# Designing a minibinder against a type I restriction enzyme R protein N-terminal domain-containing protein

The target was a bacterial protein annotated as a type I restriction enzyme R protein N-terminal domain-containing protein, and the sequence used may represent just one of its domains.

Target sequence: MADISHFIREYQNFQSTFRKTSFDSDNSQYLCNDESQSVLNFDKVLAEKYPDSNVRPKSFDALYVYENIIFCIEFKNQKPSQINNQDICEKLTAGKAELDTLLQSLNIQSNNYNFAYCVAYKKCIEPRDRYKCGIDKGKILFGLKQYKNEGLVKEIFTQDVDFFTKEFKKQFQKELTC

Starting binder, 66 residues: QESRSDRILRRFRFRNYIDLFEDFAEAMGDPGSPDAEYEFDDFFEPFRDEMSAEDLEELRDRFRRR

The predicted pose of the binder on its target:
Amino acid sequence: MADISHFIREYQNFQSTFRKTSFDSDNSQYLCNDESQSVLNFDKVLAEKYPDSNVRPKSFDALYVYENIIFCIEFKNQKPSQINNQDICEKLTAGKAELDTLLQSLNIQSNNYNFAYCVAYKKCIEPRDRYKCGIDKGKILFGLKQYKNEGLVKEIFTQDVDFFTKEFKKQFQKELTC
Amino acid sequence: QESRSDRILRRFRFRNYIDLFEDFAEAMGDPGSPDAEYEFDDFFEPFRDEMSAEDLEELRDRFRRR
């Protein structure tokens, strides 16, 4: 039975960084500047599988693997109030379905892993609203909670990029420079 | 028994609440003020379904000791 390391090796040509996968082409901006950590550029994995963008499923940007946790990461260079709920939900549901298909094609059992969907949105810069922004960070936003309740993924985090920078340092001792 | 990955993800969730707690405690100023328990409960009510009772009580104990 193959494991997630086999999946990463099979797709090693799509190895990337948080910086590259966080690029917002509409605004020519990087949401995260870190180049030190390896992620899989899942958007490009699907672009190779579906060369015609008109039939390509929506999906999340990057995969970060830590032990048996698979972080499925969507970067949004938008404030939470500007993010389209249907778009974010479709990226999770369609993206996870494709990920499960790819894992199964390599004889990797999805149920051996804990999946976490992470929506990393634009940092709150308004200092006087920091308290209110903190409350929003604690909630599962965009109507995503149903997918945790249904068990599509084990966890869902809808947070700004600073949360993920801080938590990767604290939990994995990985220095992210976002 | 909780797996290592379950513990890591729970710690991710709990750490976010610690950061919220620090912001709440700073905004409150004096944790000994009247109705401190009510204000704590009101602030954390939106997270009741996402935070375990054990984790919520740990934050409450931390607030009382400040």
């Amino acid at each position: 039975m193959a494991d997630i390391s086999h999946f990463i090796r099979e797709y090693q040509n799509f190895q990337s960084t948080f910086r590259k996968t966080s690029f917002d082409s509409d605004n020519s901006q990087y949401l995260c500047n870190d180049e030190s950590q390896s992620v899989l550029n899942f958007d490009k994995v699907l672009a190779e599988k579906y060369p015609d963008s008109n039939v390509r499923p929506k999906s999340f940007d990057a995969l970060y693997v830590y032990e048996n946790i698979i972080f499925c990461i969507e970067f949004k260079n938008q404030k939470p109030s500007q993010i389209n709920n249907q778009d974010i939900c479709e990226k999770l549901t369609a993206g996870k379905a494709e990920l499960d298909t790819l894992l199964q094609s390599l004889n990797i059992q999805s149920n051996n892993y804990n999946f976490a969907y992470c929506v990393a949105y634009k940092k709150c810069i308004e200092p006087r609203d920091r308290y209110k922004c903190g409350i929003d960070k604690g909630k599962i936003l965009f109507g995503l909670k149903q997918y945790k309740n249904e068990g599509l993924v084990k966890e869902i985090f809808t947070q700004d990029v600073d949360f993920f920078t801080k938590e990767f340092k604290k939990q994995f001792q990985k220095e992210l420079t976002c | 028994q909780e797996s290592r990955s379950d513990r890591i993800l729970r710690r991710f969730r709990f750490r976010n609440y610690i950061d919220l707690f620090e912001d709440f405690a700073e905004a409150m100023g004096d944790p000994g003020s009247p109705d401190a328990e009510y204000e704590f409960d009101d602030f954390f009510e939106p997270f009741r379904d996402e935070m375990s009772a054990e984790d919520l009580e740990e934050l409450r104990d931390r607030f009382r000791r400040r």

The site spanned both strands and helices of the target. Strand residues I69, F71 and F157 formed a hydrophobic surface with the helical residues F163 and F172, bordered by polar and charged residues such as N114, K154, E155 and E167. The binder laid its first helix across this surface, while its second helix met the target around I135, G138 and K145.

All structures and binding outcomes described here were computational predictions, and none was measured. Each design was made from the best one so far, called the baseline, and compared with it. Substitutions always refer to the binder.

## 1. D6K, L9E and D19E

Predicted binding was greatly reduced by D6K, L9E and D19E together, and the starting binder remained the baseline. In its first helix, D6 had hydrogen-bonded to target N114 and formed a salt bridge with K154, L9 had rested against target I69, F71, K154, E155 and F157, and D19 had paired with target K166.

The variant could not be placed reliably on the target, so its contacts were unknown. A lysine facing target K154 and a carboxylate among hydrophobic side chains were both plausible liabilities, but their effects could not be separated.

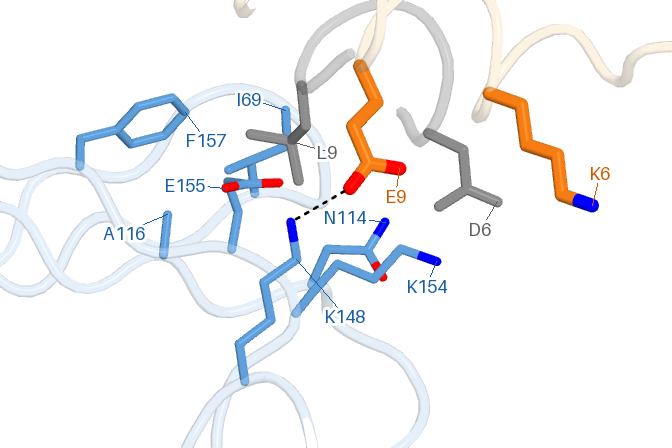
Close-up of L9E and D6K near target I69, N114, K154, E155 and F157, with old side chains in gray, new ones in orange and target residues in blue. Dashes in these pictures mark polar contacts in a single prediction; some don't hold up in repeat predictions, and the text doesn't count them.

## 2. R11H, F12T and R13D

The design carrying R11H, F12T and R13D came out far behind in the prediction and was dropped. In the first helix, R11 had only grazed the target, whereas F12 had nestled among target F71, F157, F163, F168 and F172. Binder R13 had formed a salt bridge with target E155 and a hydrogen bond to the backbone of I156.

Again, no trustworthy pose emerged. Threonine would fill much less of the aromatic pocket, and aspartate would bring a negative charge toward target E155. Either could have contributed to the loss.

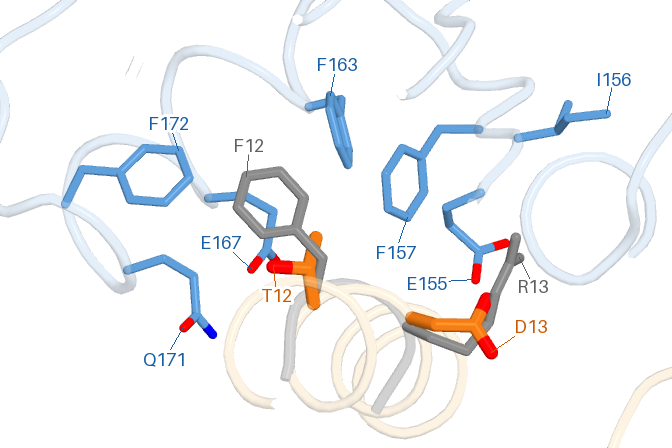
Close-up of F12T and R13D with target E155, I156, F157, F163 and F172.

## 3. N16I

With N16I alone, predicted binding was greatly improved, and this design became the baseline. Midway along the first helix, asparagine had touched target F163, while isoleucine also reached F157 and Q159. Elsewhere, binder R13 gained contact with target I140 and binder E50 paired with target K148, although the salt bridge from binder D23 to target R130 disappeared.

The likely explanation was that a branched hydrocarbon suited the neighboring aromatic rings better than a polar amide, extending the hydrophobic face formed by binder L9 and F12.

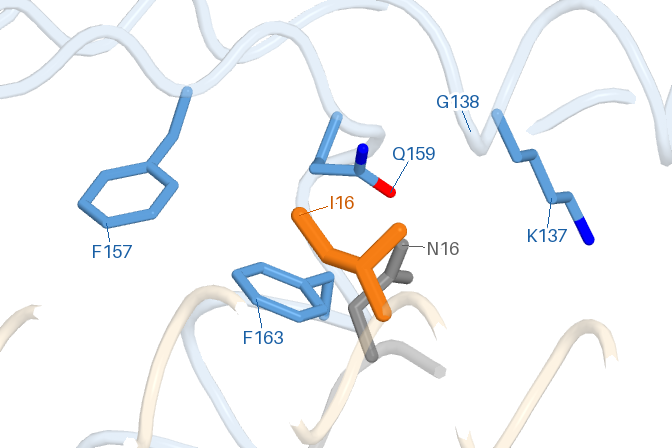
Close-up of N16I with target F157, Q159 and F163.

## 4. S5A

S5A left predicted binding essentially unchanged and was not kept. Near the start of the first helix, serine had touched target I69 and hydrogen-bonded to N114. Alanine stayed in contact with both but could not make that bond. Binder D6 also lost its hydrogen bond to target N114, while binder R4 gained one to target Y66. The serine hydroxyl therefore appeared dispensable, at least with another small residue in its place.

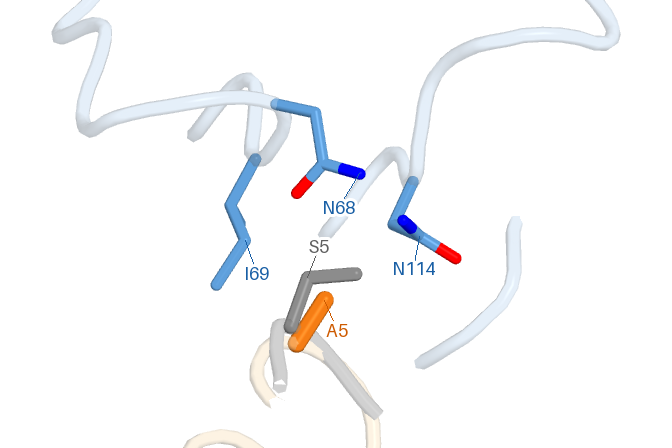
Close-up of S5A with target N68, I69 and N114.

## 5. L9F

L9F was predicted to be harmless but no real help, so the baseline kept leucine. Phenylalanine preserved the contacts with target I69, F71, K154, E155 and F157 and added N114 and A116. Meanwhile, binder D6 lost its hydrogen bond to target N114, and binder R13 lost some packing against target I140 and E155. The site evidently had room for a ring, though the extra contact may have been offset by these neighboring changes.

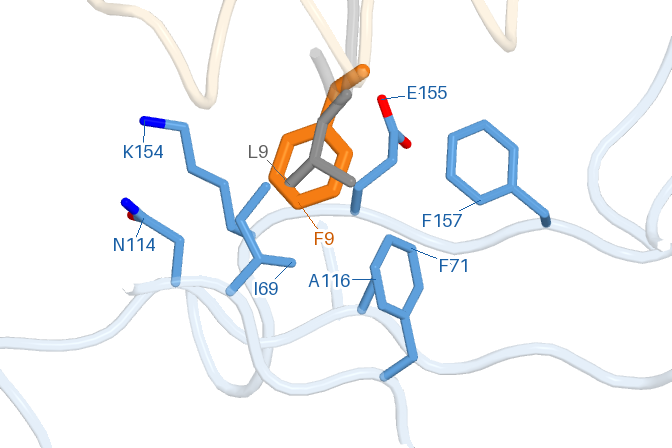
Close-up of L9F with target I69, F71, N114, A116 and F157.

## 6. R15P

Predicted binding was reduced by R15P, which was discarded. Arginine had lain against target F163 and formed a salt bridge with E167, despite the nearby positive charge of K170. Proline retained only a contact with target E167, and binder R13 and I16 also lost some packing.

Proline lacks a backbone amide hydrogen and tends to distort a helix. The cost could thus have come from disturbing the first helix, from losing the salt bridge, or from both.

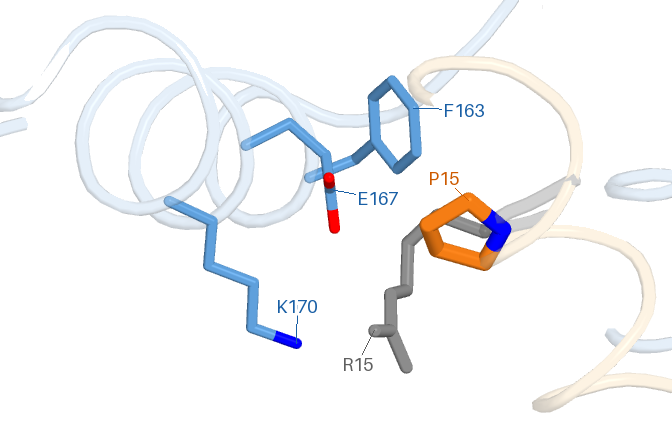
Close-up of R15P with target F163, E167 and K170.

## 7. S5L

The S5L design came out behind in the prediction, and serine stayed. Leucine touched target E67, N68 and I69 but gave up the hydrogen bond to N114. Binder R4 lost its packing against target E67, and binder D6 lost its salt bridge with target K154.

Alanine had shed the same hydrogen bond without penalty, so size was the more likely problem. A bulky side chain here may have nudged the end of the helix away from its partners.

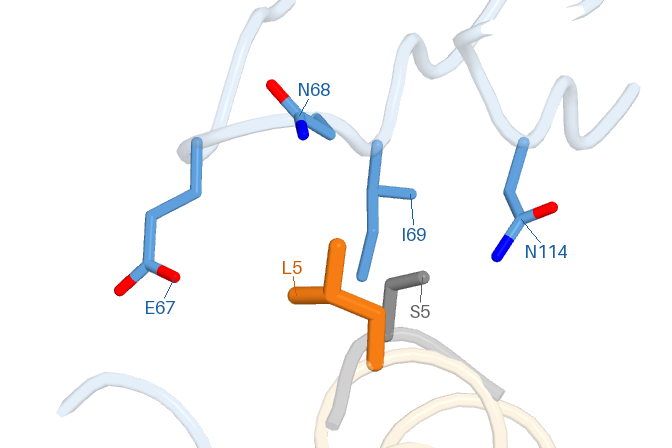
Close-up of S5L with target E67, N68, I69 and N114.

## 8. I16N, F44L and F47Y

Combining I16N, F44L and F47Y was predicted to be very harmful, and none was retained. The restored asparagine hydrogen-bonded to target Q159 and touched F163 but no longer reached F157. In the second helix, position 44 made no consistent target contact with either side chain. Tyrosine at 47 kept the contacts with target G138 and K139 and added a hydrogen bond to the backbone of I135.

Given design 3, losing isoleucine was the leading suspect, although the other substitutions may have contributed. The new hydrogen bonds did not rescue the combination.

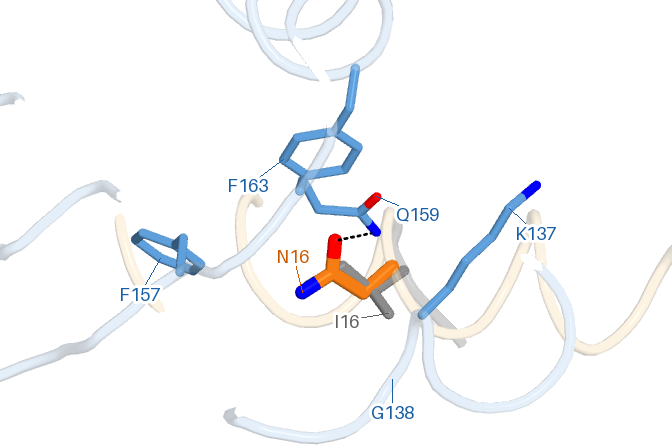
Close-up of I16N with target F157, Q159 and F163.

## 9. I8Y, I16L and E50W

I8Y, I16L and E50W together reduced predicted binding, leaving the baseline as it was. Tyrosine at 8 met the same target residues as isoleucine: Y66, I69 and F172. Leucine at 16 kept target Q159 and F163 but lost F157, as did binder L9. In the second helix, tryptophan at 50 traded salt bridges with target K145 and K148 for packing against K139, I140 and K145.

Poorer coverage of target F157 and the lost charge pairs were both reasonable explanations, but no single substitution could be blamed.

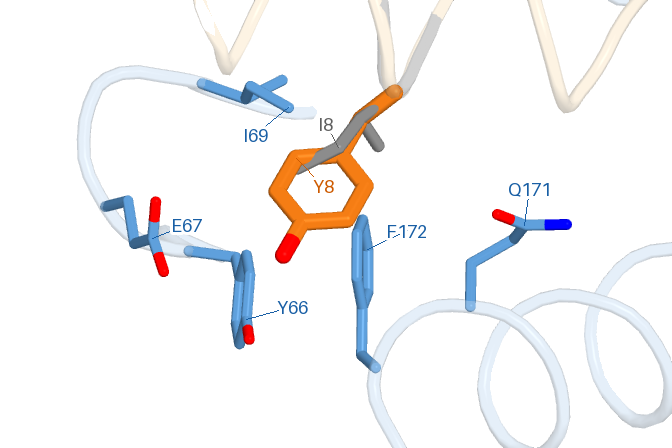
Close-up of I8Y with target Y66, I69 and F172.

## 10. L9I, Y17H and F47L

Predicted binding was about the same with L9I, Y17H and F47L, and they were not carried forward. Isoleucine at 9 touched target I69, N114 and E155, losing F71, K154 and F157. Histidine at 17 hydrogen-bonded to the backbone of target G138, which tyrosine had only brushed. Leucine at 47 retained target G138 and K139 and added I135.

Positions 9 and 47 seemed to accept different hydrophobic shapes, though gains and losses within the set might have canceled.

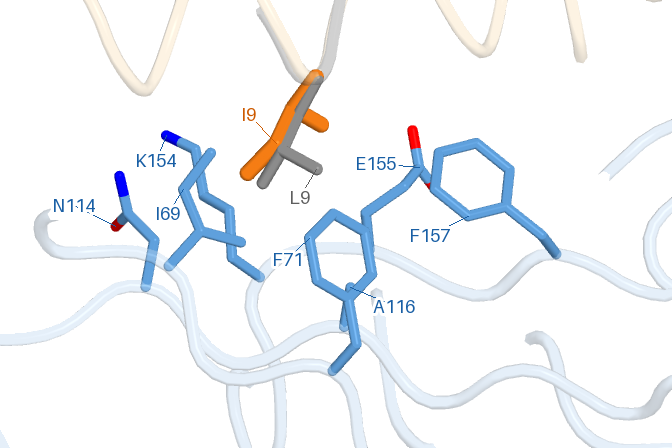
Close-up of L9I with target I69, F71, N114, E155 and F157.

## 11. D35E

D35E made no appreciable difference to predicted binding and was not adopted. This second-helix position had no lasting contact with the target as either aspartate or glutamate. Lengthening a side chain away from the interface while preserving its charge offered little reason to expect a change.

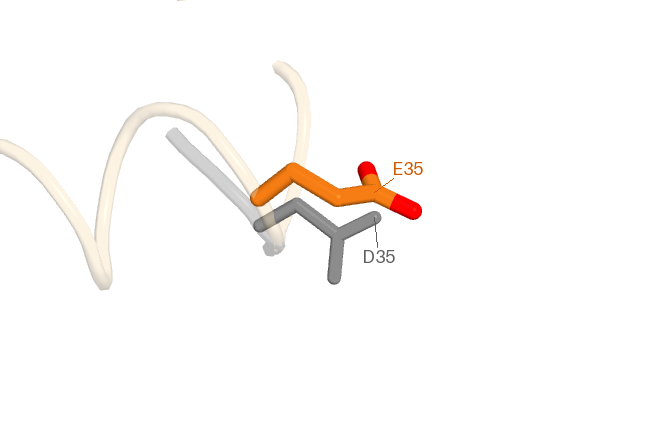
Close-up of D35E, with no target residue near enough to be drawn.

## 12. D49A

The prediction put D49A level with the baseline, which kept aspartate. That second-helix residue had formed a salt bridge with target K145, while alanine made no persistent contact. A new salt bridge appeared between binder E26 and target R130. The lost pair was probably of little value, perhaps because binder E50 also offered target K145 a negative partner.

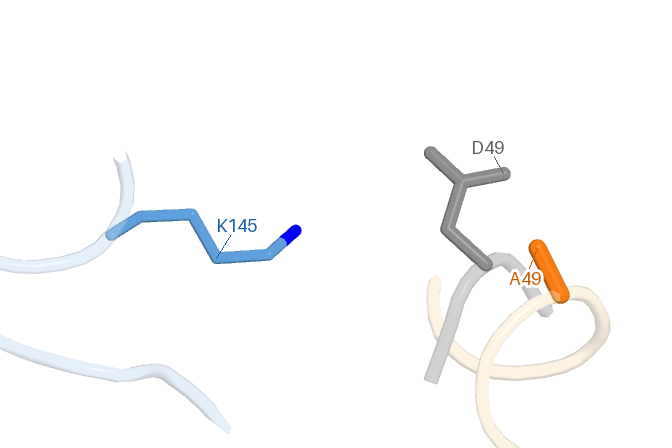
Close-up of D49A with target K145.

## 13. I8E, L9I and D49E

I8E, L9I and D49E were jointly predicted to be harmless, and the baseline stood. Glutamate at 8 lost target Y66 and I69 but still touched F172 and gained a hydrogen bond to Q171. Isoleucine at 9 again lost target F71 and F157, and glutamate at 49 did not maintain the salt bridge with target K145.

Tolerance of a charge at position 8 suggested that it lay at the rim of the hydrophobic patch, where a carboxylate could find a polar partner.

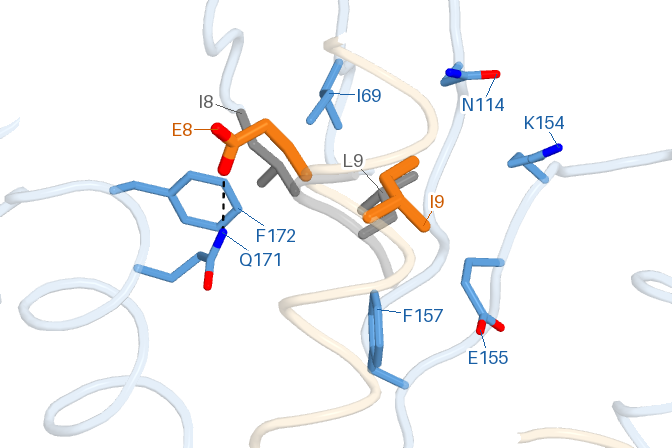
Close-up of L9I and I8E with target I69, F71, F157, Q171 and F172.

## 14. R13M

R13M greatly reduced predicted binding, so arginine was retained. Methionine still lay against target E155 and F157, but the salt bridge with E155, the hydrogen bond to the I156 backbone and the contact with I140 were gone. Binder E50 also lost its pairing with target K148.

The contact with target I140 had vanished in designs 5 and 10 without penalty, which pointed to the polar interactions as the important loss. Methionine could mimic arginine's long stem but not its charged, hydrogen-bonding tip. Removing a positive charge near target K148 did not compensate.

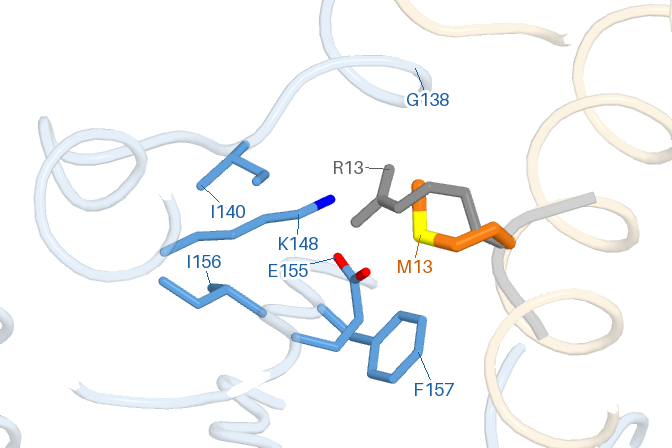
Close-up of R13M with target I140, K148, E155, I156 and F157.

## 15. F12M, F24L and P46T

With F12M, F24L and P46T, the design came out ahead in the prediction and became the baseline. Methionine at 12 kept target F71, F157, E167 and Q171 while giving up F163, F168 and F172. Position 24 in the first helix had no regular target contact before or after. Threonine at 46 lightly touched target I135 and K139, where proline had made no steady contact. Binder R4 gained a hydrogen bond to target Y66, and binder I16 reached target G138.

The contacts did not clearly explain the gain. Flexible methionine may have let the first helix settle, or removing proline may have regularized the second, but neither was tested alone.

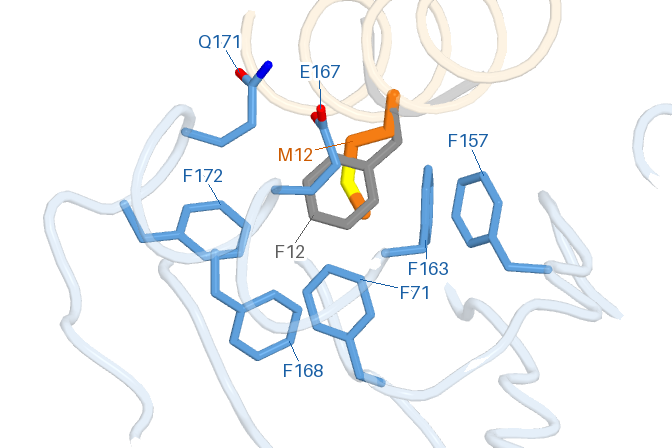
Close-up of F12M with target F71, F157, F163, E167, Q171 and F172.

## The final design

Design 15 was the best overall, carrying F12M, N16I, F24L and P46T. Its modelled interface was confident, and its predicted binding was greatly improved over the starting binder's.

Final sequence: QESRSDRILRRMRFRIYIDLFEDLAEAMGDPGSPDAEYEFDDFFETFRDEMSAEDLEELRDRFRRR

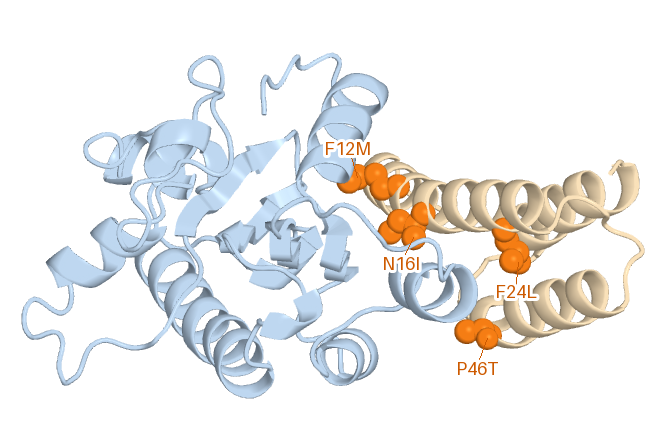
The final complex, with the target in pale blue, the binder in pale orange and side chains that differ from the start as orange spheres.

## What the target wants from a binder

The predictions favored a helix presenting hydrophobic side chains at binder positions 9, 12 and 16 to target I69, F71, F157 and F163. Isoleucine at 16 gave the clearest gain. Position 9 accepted leucine, phenylalanine or, in combinations, isoleucine, and position 12 accommodated phenylalanine or methionine. Beside this face, the predictions strongly favored arginine at 13, which engaged target E155 and the I156 backbone.

Position 5 was best kept small, and the best design retained D6 opposite target K154 and R15 opposite target E167. Its second helix placed hydrophobic F43 and F47 over the target's I135 region, with E50 paired to target K145. Binder positions 8, 35 and 49 appeared more forgiving.

The predictions disfavored bulk at position 5, proline at 15, asparagine at 16 and loss of the charged tip at 13. Lysine at 6, glutamate at 9 and threonine at 12 also warranted caution, although they were tried only alongside other substitutions.